User: The target is a YopX protein domain-containing protein from Eubacteriales.

Target sequence: MREILFKAKQTNNAQWVEGYFFKDGESNCYIQQGDTGLYYLVNPVTVCEFTGFYDTSVRRIFESDILRVWHSEKPEDFTDFLVYFCEPTGSRVAVSLNSKLEVYDLFKLTLAVRYEVVDNAYDNMEKISEVMLNA

Starting nanobody, numbered sequentially along the chain: QVQLQESGGGLVQAGGSLRLSCAASGTTLPPLFTGWYRQAPGKQREWVAGILLKDYTSYADFVKGRFTISRDNAKNTVFLQMNSLKPEDTAVYYCNRWDPGLLGGVAPWGKGTQVTVSS

Backbone model:
Amino acid sequence: MREILFKAKQTNNAQWVEGYFFKDGESNCYIQQGDTGLYYLVNPVTVCEFTGFYDTSVRRIFESDILRVWHSEKPEDFTDFLVYFCEPTGSRVAVSLNSKLEVYDLFKLTLAVRYEVVDNAYDNMEKISEVMLNA
Amino acid sequence: QVQLQESGGGLVQAGGSLRLSCAASGTTLPPLFTGWYRQAPGKQREWVAGILLKDYTSYADFVKGRFTISRDNAKNTVFLQMNSLKPEDTAVYYCNRWDPGLLGGVAPWGKGTQVTVSS
């Protein structure tokens, strides 16, 4: 059964935490880790929803993750994609981080032999800015 | 076709402030990414600040604490508030925009807006 999960950066140390997201009555945002029951105050602009897909190393793929998809056995023969939700359609999509800026349904990328989460846009906006500079 | 118009530049003394605007036309969708860049004479264009998705912001180290990027989606405009300006901030400032909607593309660079900081 697919879990409804999120990750976000903690306000006190900027480290990622995964779990169940909720708001209190004071507009604070939290992630509750599973078995511990511990609540972490998080920065709401960094809240990333679990896509329901796993990479080939069995890591969860979240919104705003950068997903590396290999085209062959060569370690340098890959394309990086920014994963995001297309809010109007509810689609889970990915856009190539190269001059082509091609958009794919995330499911199509999960048909590849090897794909792995390698970064998150909220940790590396410079990667996004470099693509935009050269696009 | 998305078009960008930078404005708000000018001449200011060191320690002063300016607020730049990046107005977009030809779209009603919020951008995936908006960035501010600058180019001094004889130098390559360099990233200054960016705003992504849910108003997540990030800044180049040389402007951290002095500049603030923000946006007004109703006006389809992104701002760069520049405080504590230094002579080394003198450059033409450009914005760009990545729109994942209808075209999934990047707006052409605008003409930029000149910022000159005198000592």

Expert: All structures and binding effects here are computed, not measured.

User: What does Ser58Gly in the binder's CDR2 do?

Expert: It is predicted to strengthen binding. Ser58 rests against target Met125, whereas glycine only grazes it, and binder Asn96 stops packing against target Met132. These losses do not explain the gain, though glycine may let the backbone settle more comfortably. This variant becomes the working design.

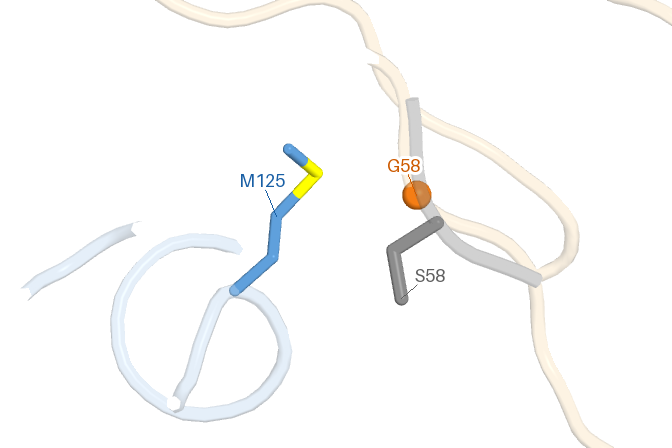
Ser58Gly beside target Met125, with the old side chain in gray, the new residue in orange and the target in blue. Each close-up shows one of several predicted models, with close polar atoms joined by dashes; the text follows the consensus of the predictions, so the two can differ.

User: What about Leu52Arg, also in CDR2?

Expert: This variant is a far poorer predicted binder. Leu52 sits among target Ala121, Tyr122 and Met125, but with arginine the calculation finds no reliable binding arrangement. Burying a charge in this largely nonpolar patch is probably costly. Leu52 stays.

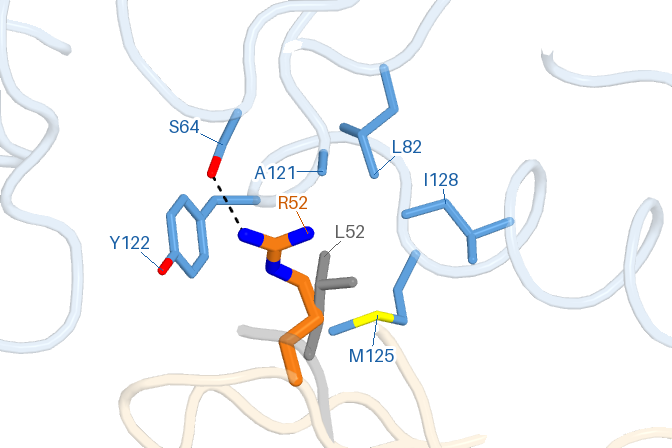
Leu52Arg near target Ala121, Tyr122 and Met125.

User: And Phe33Tyr, Leu53Ile and Gly58Ser together?

Expert: Predicted binding is essentially unchanged. In CDR1, Tyr33 meets target Met125, Ile128, Ser129 and Met132, just as phenylalanine does. In CDR2, Ile53 gives up leucine's faint contacts with target Ser64 and Tyr122. Ser58 returns to target Met125, while binder Trp47 loses its packing there. The mutations may offset one another, and none is kept.

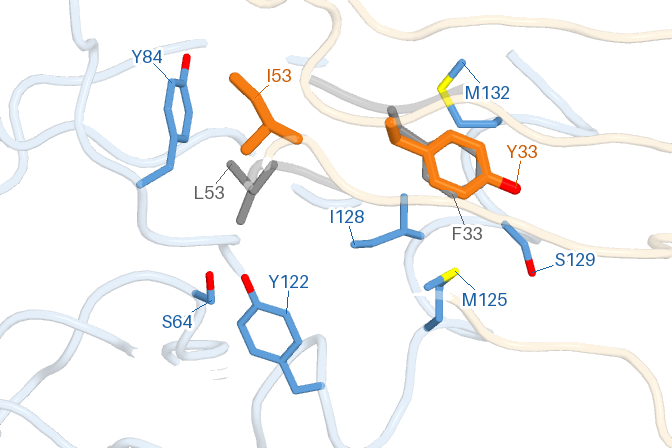
Phe33Tyr and Leu53Ile, with target Ser64, Tyr122, Met125, Ile128, Ser129 and Met132.

User: How does Leu29Val in CDR1 fare?

Expert: The calculation neither favors nor disfavors it. Leu29 has no consistent contact, and the shorter valine only brushes target Pro88, suggesting that this position contributes little. The working design keeps leucine.

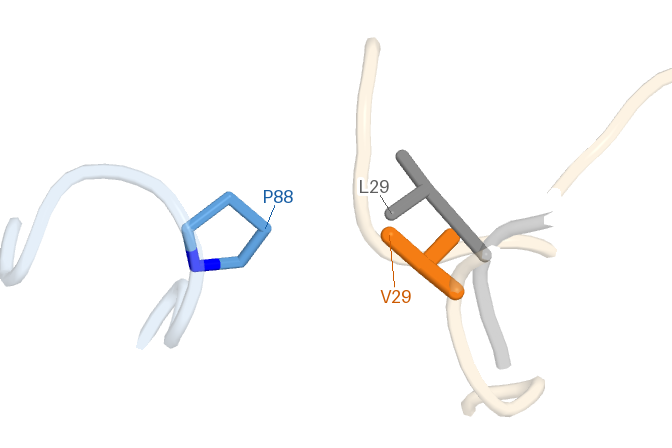
Leu29Val near target Pro88.

User: What happens with Tyr56Phe in CDR2?

Expert: Predicted binding stays about the same. Either ring lies against target Val45, Thr46, Tyr122 and Met125. Removing the hydroxyl removes a hydrogen bond to the backbone of target Tyr122, while binder Leu29 and Val106 pick up contacts elsewhere. The ring's packing seems to matter more than that bond. Tyr56 is retained.

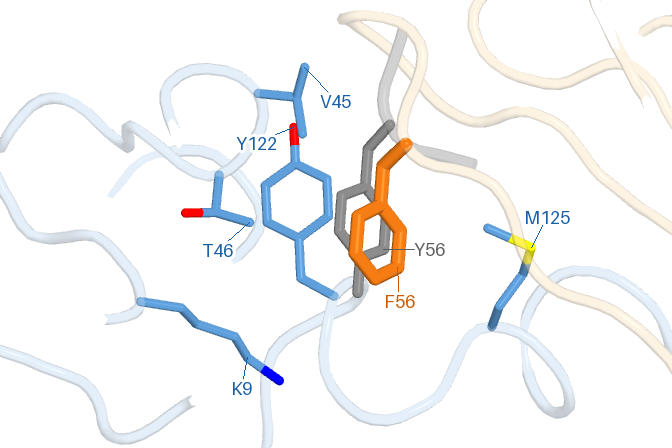
Tyr56Phe among target Val45, Thr46, Tyr122 and Met125.

User: And Gly101Phe in CDR3?

Expert: It is a comparable predicted binder. Gly101 makes a backbone hydrogen bond to target Tyr84, whereas phenylalanine spreads over target Tyr84, Cys86, Val93 and Val103. The added nonpolar contact may merely compensate for losing that bond and the packing of binder Tyr37 against target Ser129. Glycine stays.

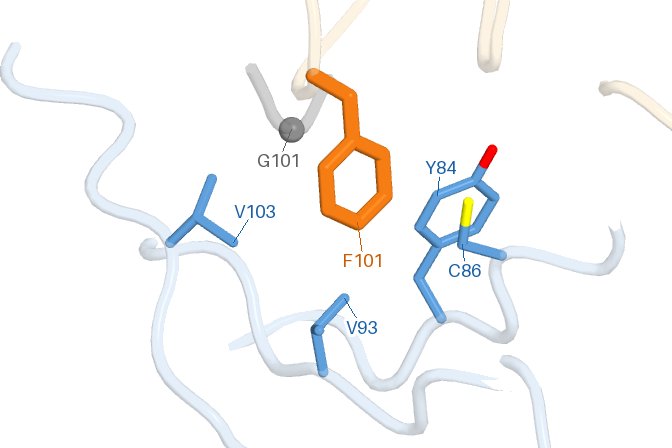
Gly101Phe with target Tyr84, Cys86, Val93 and Val103.

User: What if Leu52Phe is combined with Pro100Leu and Leu102Pro in CDR3?

Expert: This variant is expected to be a stronger binder. Phe52 keeps target Ala121 and Tyr122 and trades Met125 for Ser64 and Leu82. Binder positions 100 and 102 lack consistent contacts in the working design, but now Leu100 reaches target Tyr84 and Pro102 meets target Cys86 and Thr89.

The broader packing plausibly outweighs losing binder Lys54's salt bridge to target Glu63 and binder Asn96's hydrogen bond to the target Met132 backbone. No single mutation can be credited, and all three are carried forward.

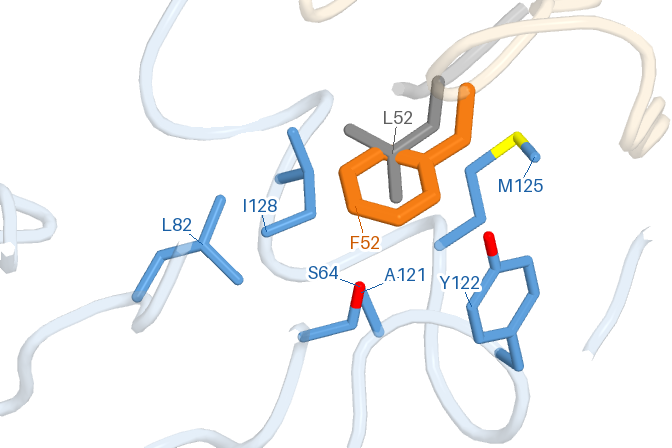
Leu52Phe among target Ser64, Leu82, Ala121, Tyr122 and Met125.

User: How about Leu32Tyr in CDR1, with Trp98Leu and Val106Ile in CDR3?

Expert: The calculation favors this combination. Tyr32 preserves leucine's contact with target Leu82 and adds a hydrogen bond to target Ser64, which a leucine side chain cannot make. Trp98 covers target Val95, Leu97, Leu101, Ile128, Val131 and Met132, and the smaller Leu98 gives up most of that. Ile106 keeps valine's contacts with target Leu101, Met132 and Ala135 and extends to Val131.

Elsewhere, binder Lys54 regains its salt bridge and Phe52 reaches target Met125. The set may fit better overall despite the lost tryptophan surface, although the individual effects are unresolved. All three enter the working design.

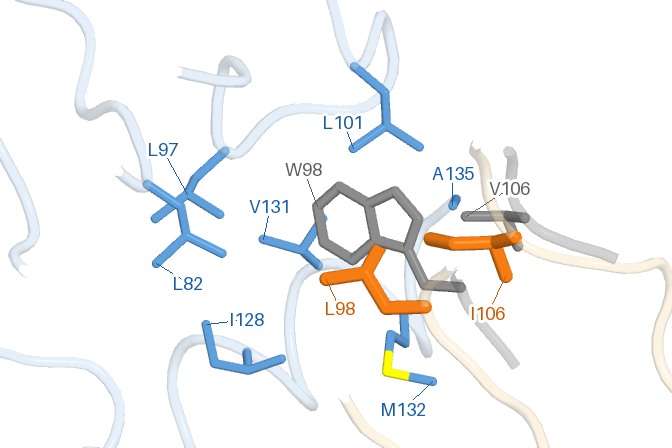
Trp98Leu and Val106Ile, with target Leu97, Leu101, Ile128, Val131, Met132 and Ala135.

User: What does Thr57Gln in CDR2 do?

Expert: It leaves predicted binding much as it is. Threonine and glutamine both only skim target Met125, so the longer polar side chain apparently finds nothing new to engage. It is not adopted.

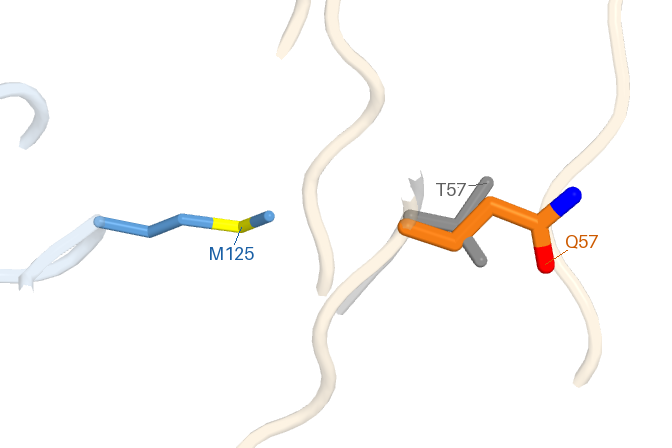
Thr57Gln near target Met125.

User: And Gly50Leu, Lys54Glu and Thr57Trp, all in CDR2?

Expert: Predicted binding is reduced. Leu50 reaches target Met125, Ile128 and Met132, where glycine makes hardly any contact, and Trp57 remains peripheral. However, Lys54 lies against target Val45, hydrogen bonds to the Val47 backbone and pairs with Glu63, and Glu54 does none of this. Binder Tyr32 also loses its hydrogen bond to target Ser64.

Placing a negative charge near target Glu63 is a likely cost, though crowding by Leu50 could contribute. The working design stands.

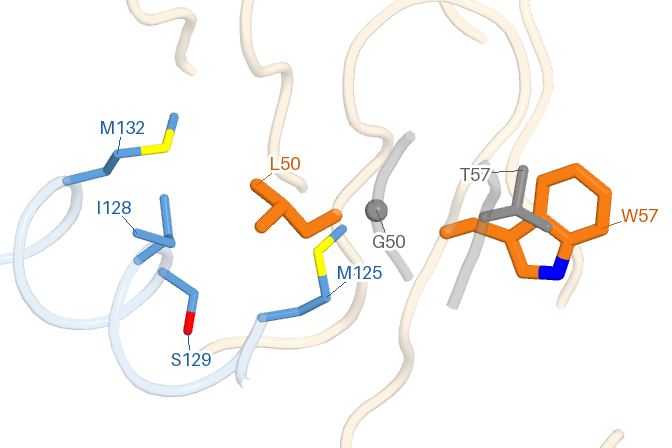
Gly50Leu and Thr57Trp, with target Met125, Ile128, Ser129 and Met132.

User: What comes of Tyr32Glu, Phe33Leu and Ile106Trp?

Expert: The variant is expected to be a much weaker binder. It cannot be placed reliably on the target, so only the old contacts offer clues. Tyr32 engages target Ser64 and Leu82, Phe33 covers target Met125, Ile128 and Met132, and Ile106 fits beside target Leu101 and Val131. Adding a charge, shrinking one side chain and enlarging another could each disturb this mostly hydrophobic fit. None is kept.

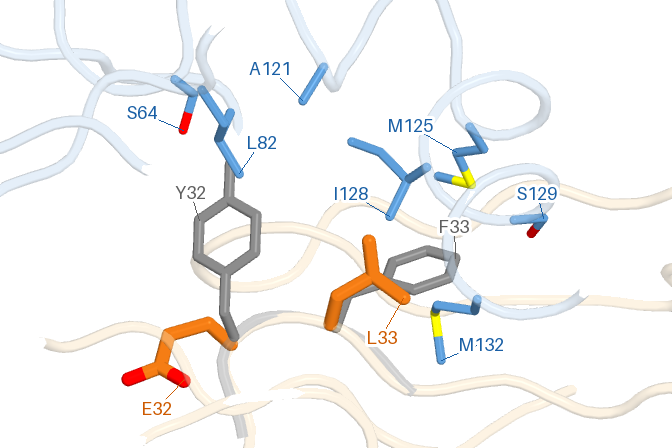
Phe33Leu and Tyr32Glu laid onto the earlier design's pose, near target Ser64, Leu82, Met125, Ile128 and Met132.

User: How does Asn96Ile in CDR3 compare?

Expert: It is predicted to weaken binding. Both side chains touch target Met132. Binder Leu98 gains packing there too, while Ile106 loses target Val131. These shifts do not clearly explain the result, but a branched, nonpolar side chain may suit the site less well than asparagine's amide. Asn96 stays.

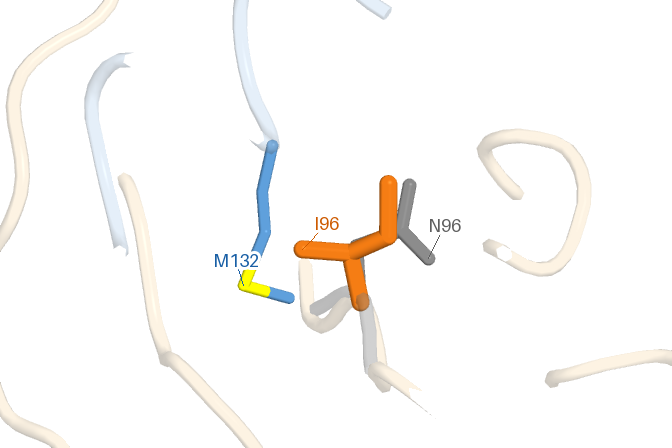
Asn96Ile beside target Met132.

User: What about Lys54Leu, Tyr56His and Leu100Tyr?

Expert: Together they give a poorer predicted binder. Leu54 still touches target Val45 but cannot make lysine's salt bridge or hydrogen bond. His56 keeps target Val45 and Tyr122 and bonds to the latter's backbone, yet loses Thr46 and Met125. Tyr100 leaves target Tyr84 for Cys86, Glu87 and Pro88. Lost charge pairing, a smaller ring and displaced CDR3 packing are all plausible causes. The set is dropped.

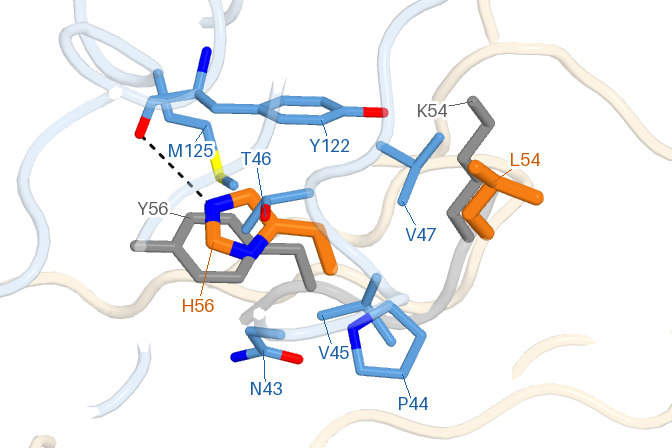
Tyr56His and Lys54Leu, with target Val45, Thr46, Val47, Tyr122 and Met125.

User: And Gly104Ala in CDR3?

Expert: Predicted binding is improved. Gly104 has no lasting contact, whereas alanine's methyl group meets target Val95. Binder Leu98 also settles against target Met132, and Pro102 against target Cys86. The methyl probably fills a small hydrophobic gap and may steady the loop by limiting backbone flexibility. Ala104 joins the working design.

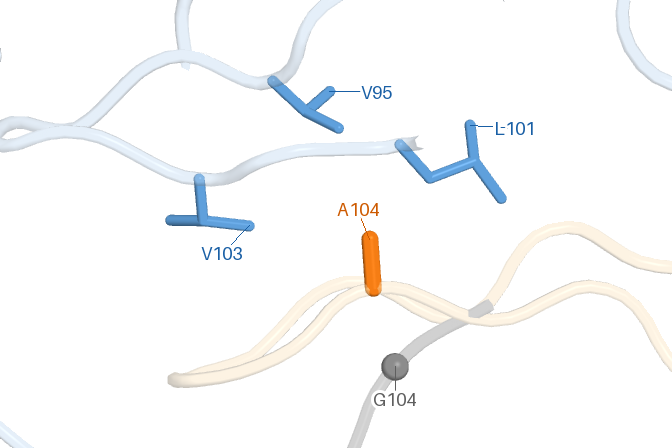
Gly104Ala near target Val95, Leu101 and Val103.

User: What does Leu100Trp do?

Expert: It is strongly disfavored by the calculation. Leu100 lies against target Tyr84 and Val95. Tryptophan keeps Tyr84 but leaves Val95 and stretches along target Phe85, Cys86, Glu87 and Pro88. Meanwhile, binder Tyr37 loses its hydrogen bond to target Ser129, Lys54 loses target Val45, and Pro102 loses target Cys86. The bulky ring seems to gain its contacts at the expense of the wider fit. Leu100 remains.

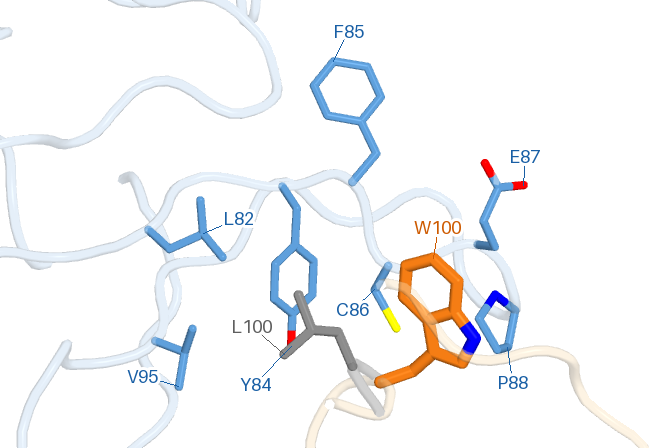
Leu100Trp with target Tyr84 through Pro88 and Val95.

User: How do Tyr56Glu in CDR2, with Leu98Phe and Gly101Pro in CDR3, fare?

Expert: They are predicted to weaken binding. Tyr56 hydrogen bonds to target Lys9 and covers Val45, Thr46, Tyr122 and Met125, but glutamate keeps only Val45 and Tyr122. Phe98 extends leucine's contact with target Met132 to Leu101 and Ile128. Pro101, which has no backbone NH, swaps glycine's hydrogen bond to target Tyr84 for packing against Tyr84, Val95 and Val103. Nearby, binder Pro102 loses target Cys86 and binder Ala104 loses target Val95.

Replacing a well-packed ring with a charge may be costly, as may reshaping CDR3, but the effects cannot be separated. The working design is kept.

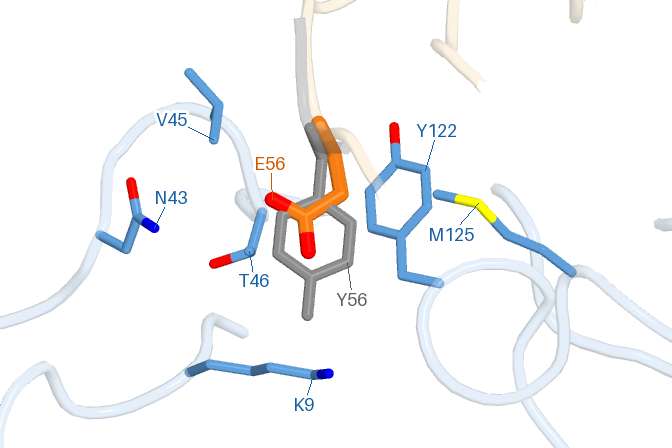
Tyr56Glu with target Lys9, Val45, Thr46, Tyr122 and Met125.

User: And Leu100Trp together with Asn96Tyr and Leu103Met?

Expert: Predicted binding is greatly reduced. Trp100 again exchanges target Val95 for the stretch from Phe85 to Pro88. Tyr96 touches target Met132 as asparagine does, and Met103 loses leucine's glancing contact with target Val103. Binder Phe33 also parts from target Ile128, and Ala104 from target Val95. Trp100 is the likeliest cause, given its effect alone, and the other mutations do not rescue it. None is carried forward.

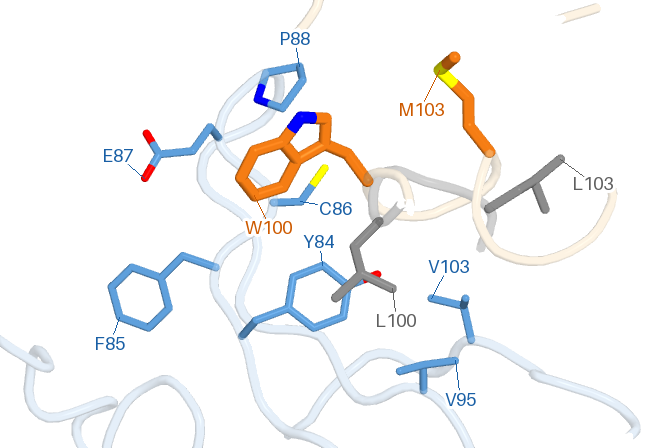
Leu100Trp and Leu103Met, with target Tyr84 through Pro88, Val95 and Val103.

User: Which design is best overall?

Expert: The working design carrying Leu32Tyr, Leu52Phe, Ser58Gly, Trp98Leu, Pro100Leu, Leu102Pro, Gly104Ala and Val106Ile. It is a far better predicted binder than the starting nanobody, and its interface is modelled with confidence.

Final sequence: QVQLQESGGGLVQAGGSLRLSCAASGTTLPPYFTGWYRQAPGKQREWVAGIFLKDYTGYADFVKGRFTISRDNAKNTVFLQMNSLKPEDTAVYYCNRLDLGPLAGIAPWGKGTQVTVSS

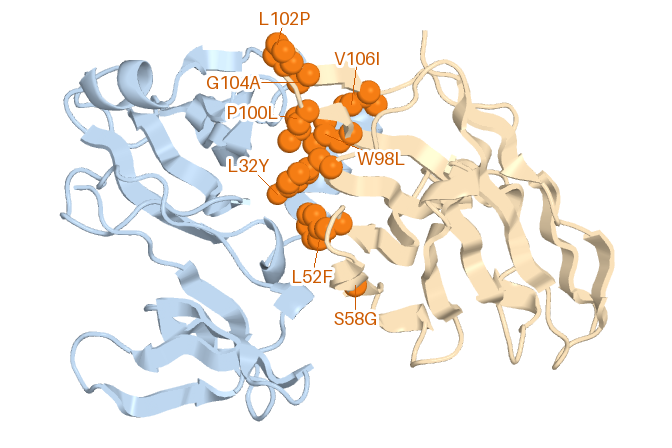
The whole final complex, with the target in pale blue, the binder in pale orange and the side chains that differ from the start as orange spheres.

User: What does this target want from a binder?

Expert: The predictions favor hydrophobic and aromatic cover over the target's largely helical stretch from Ala121 to Leu133. Binder Phe33, Phe52, Tyr56 and Ile106 supply it, alongside framework Tyr37, Trp47 and Trp109. Phenylalanine serves about as well at position 56, and glycine is preferred to serine at 58. The favored polar residues are binder Lys54, paired with target Glu63, binder Tyr32, bonded to target Ser64, and binder Asn96, beside target Met132.

Against the target strands bearing Tyr84, Cys86 and Val95, the calculation prefers small to medium nonpolar side chains: binder Leu100, Pro102 and Ala104. More contact is not automatically better.

The clearest things to avoid are arginine at binder position 52, tryptophan at 100 and isoleucine at 96. Glutamate at 32, 54 or 56 and tryptophan at 106 also appear in poorer predicted binders, though only alongside other mutations.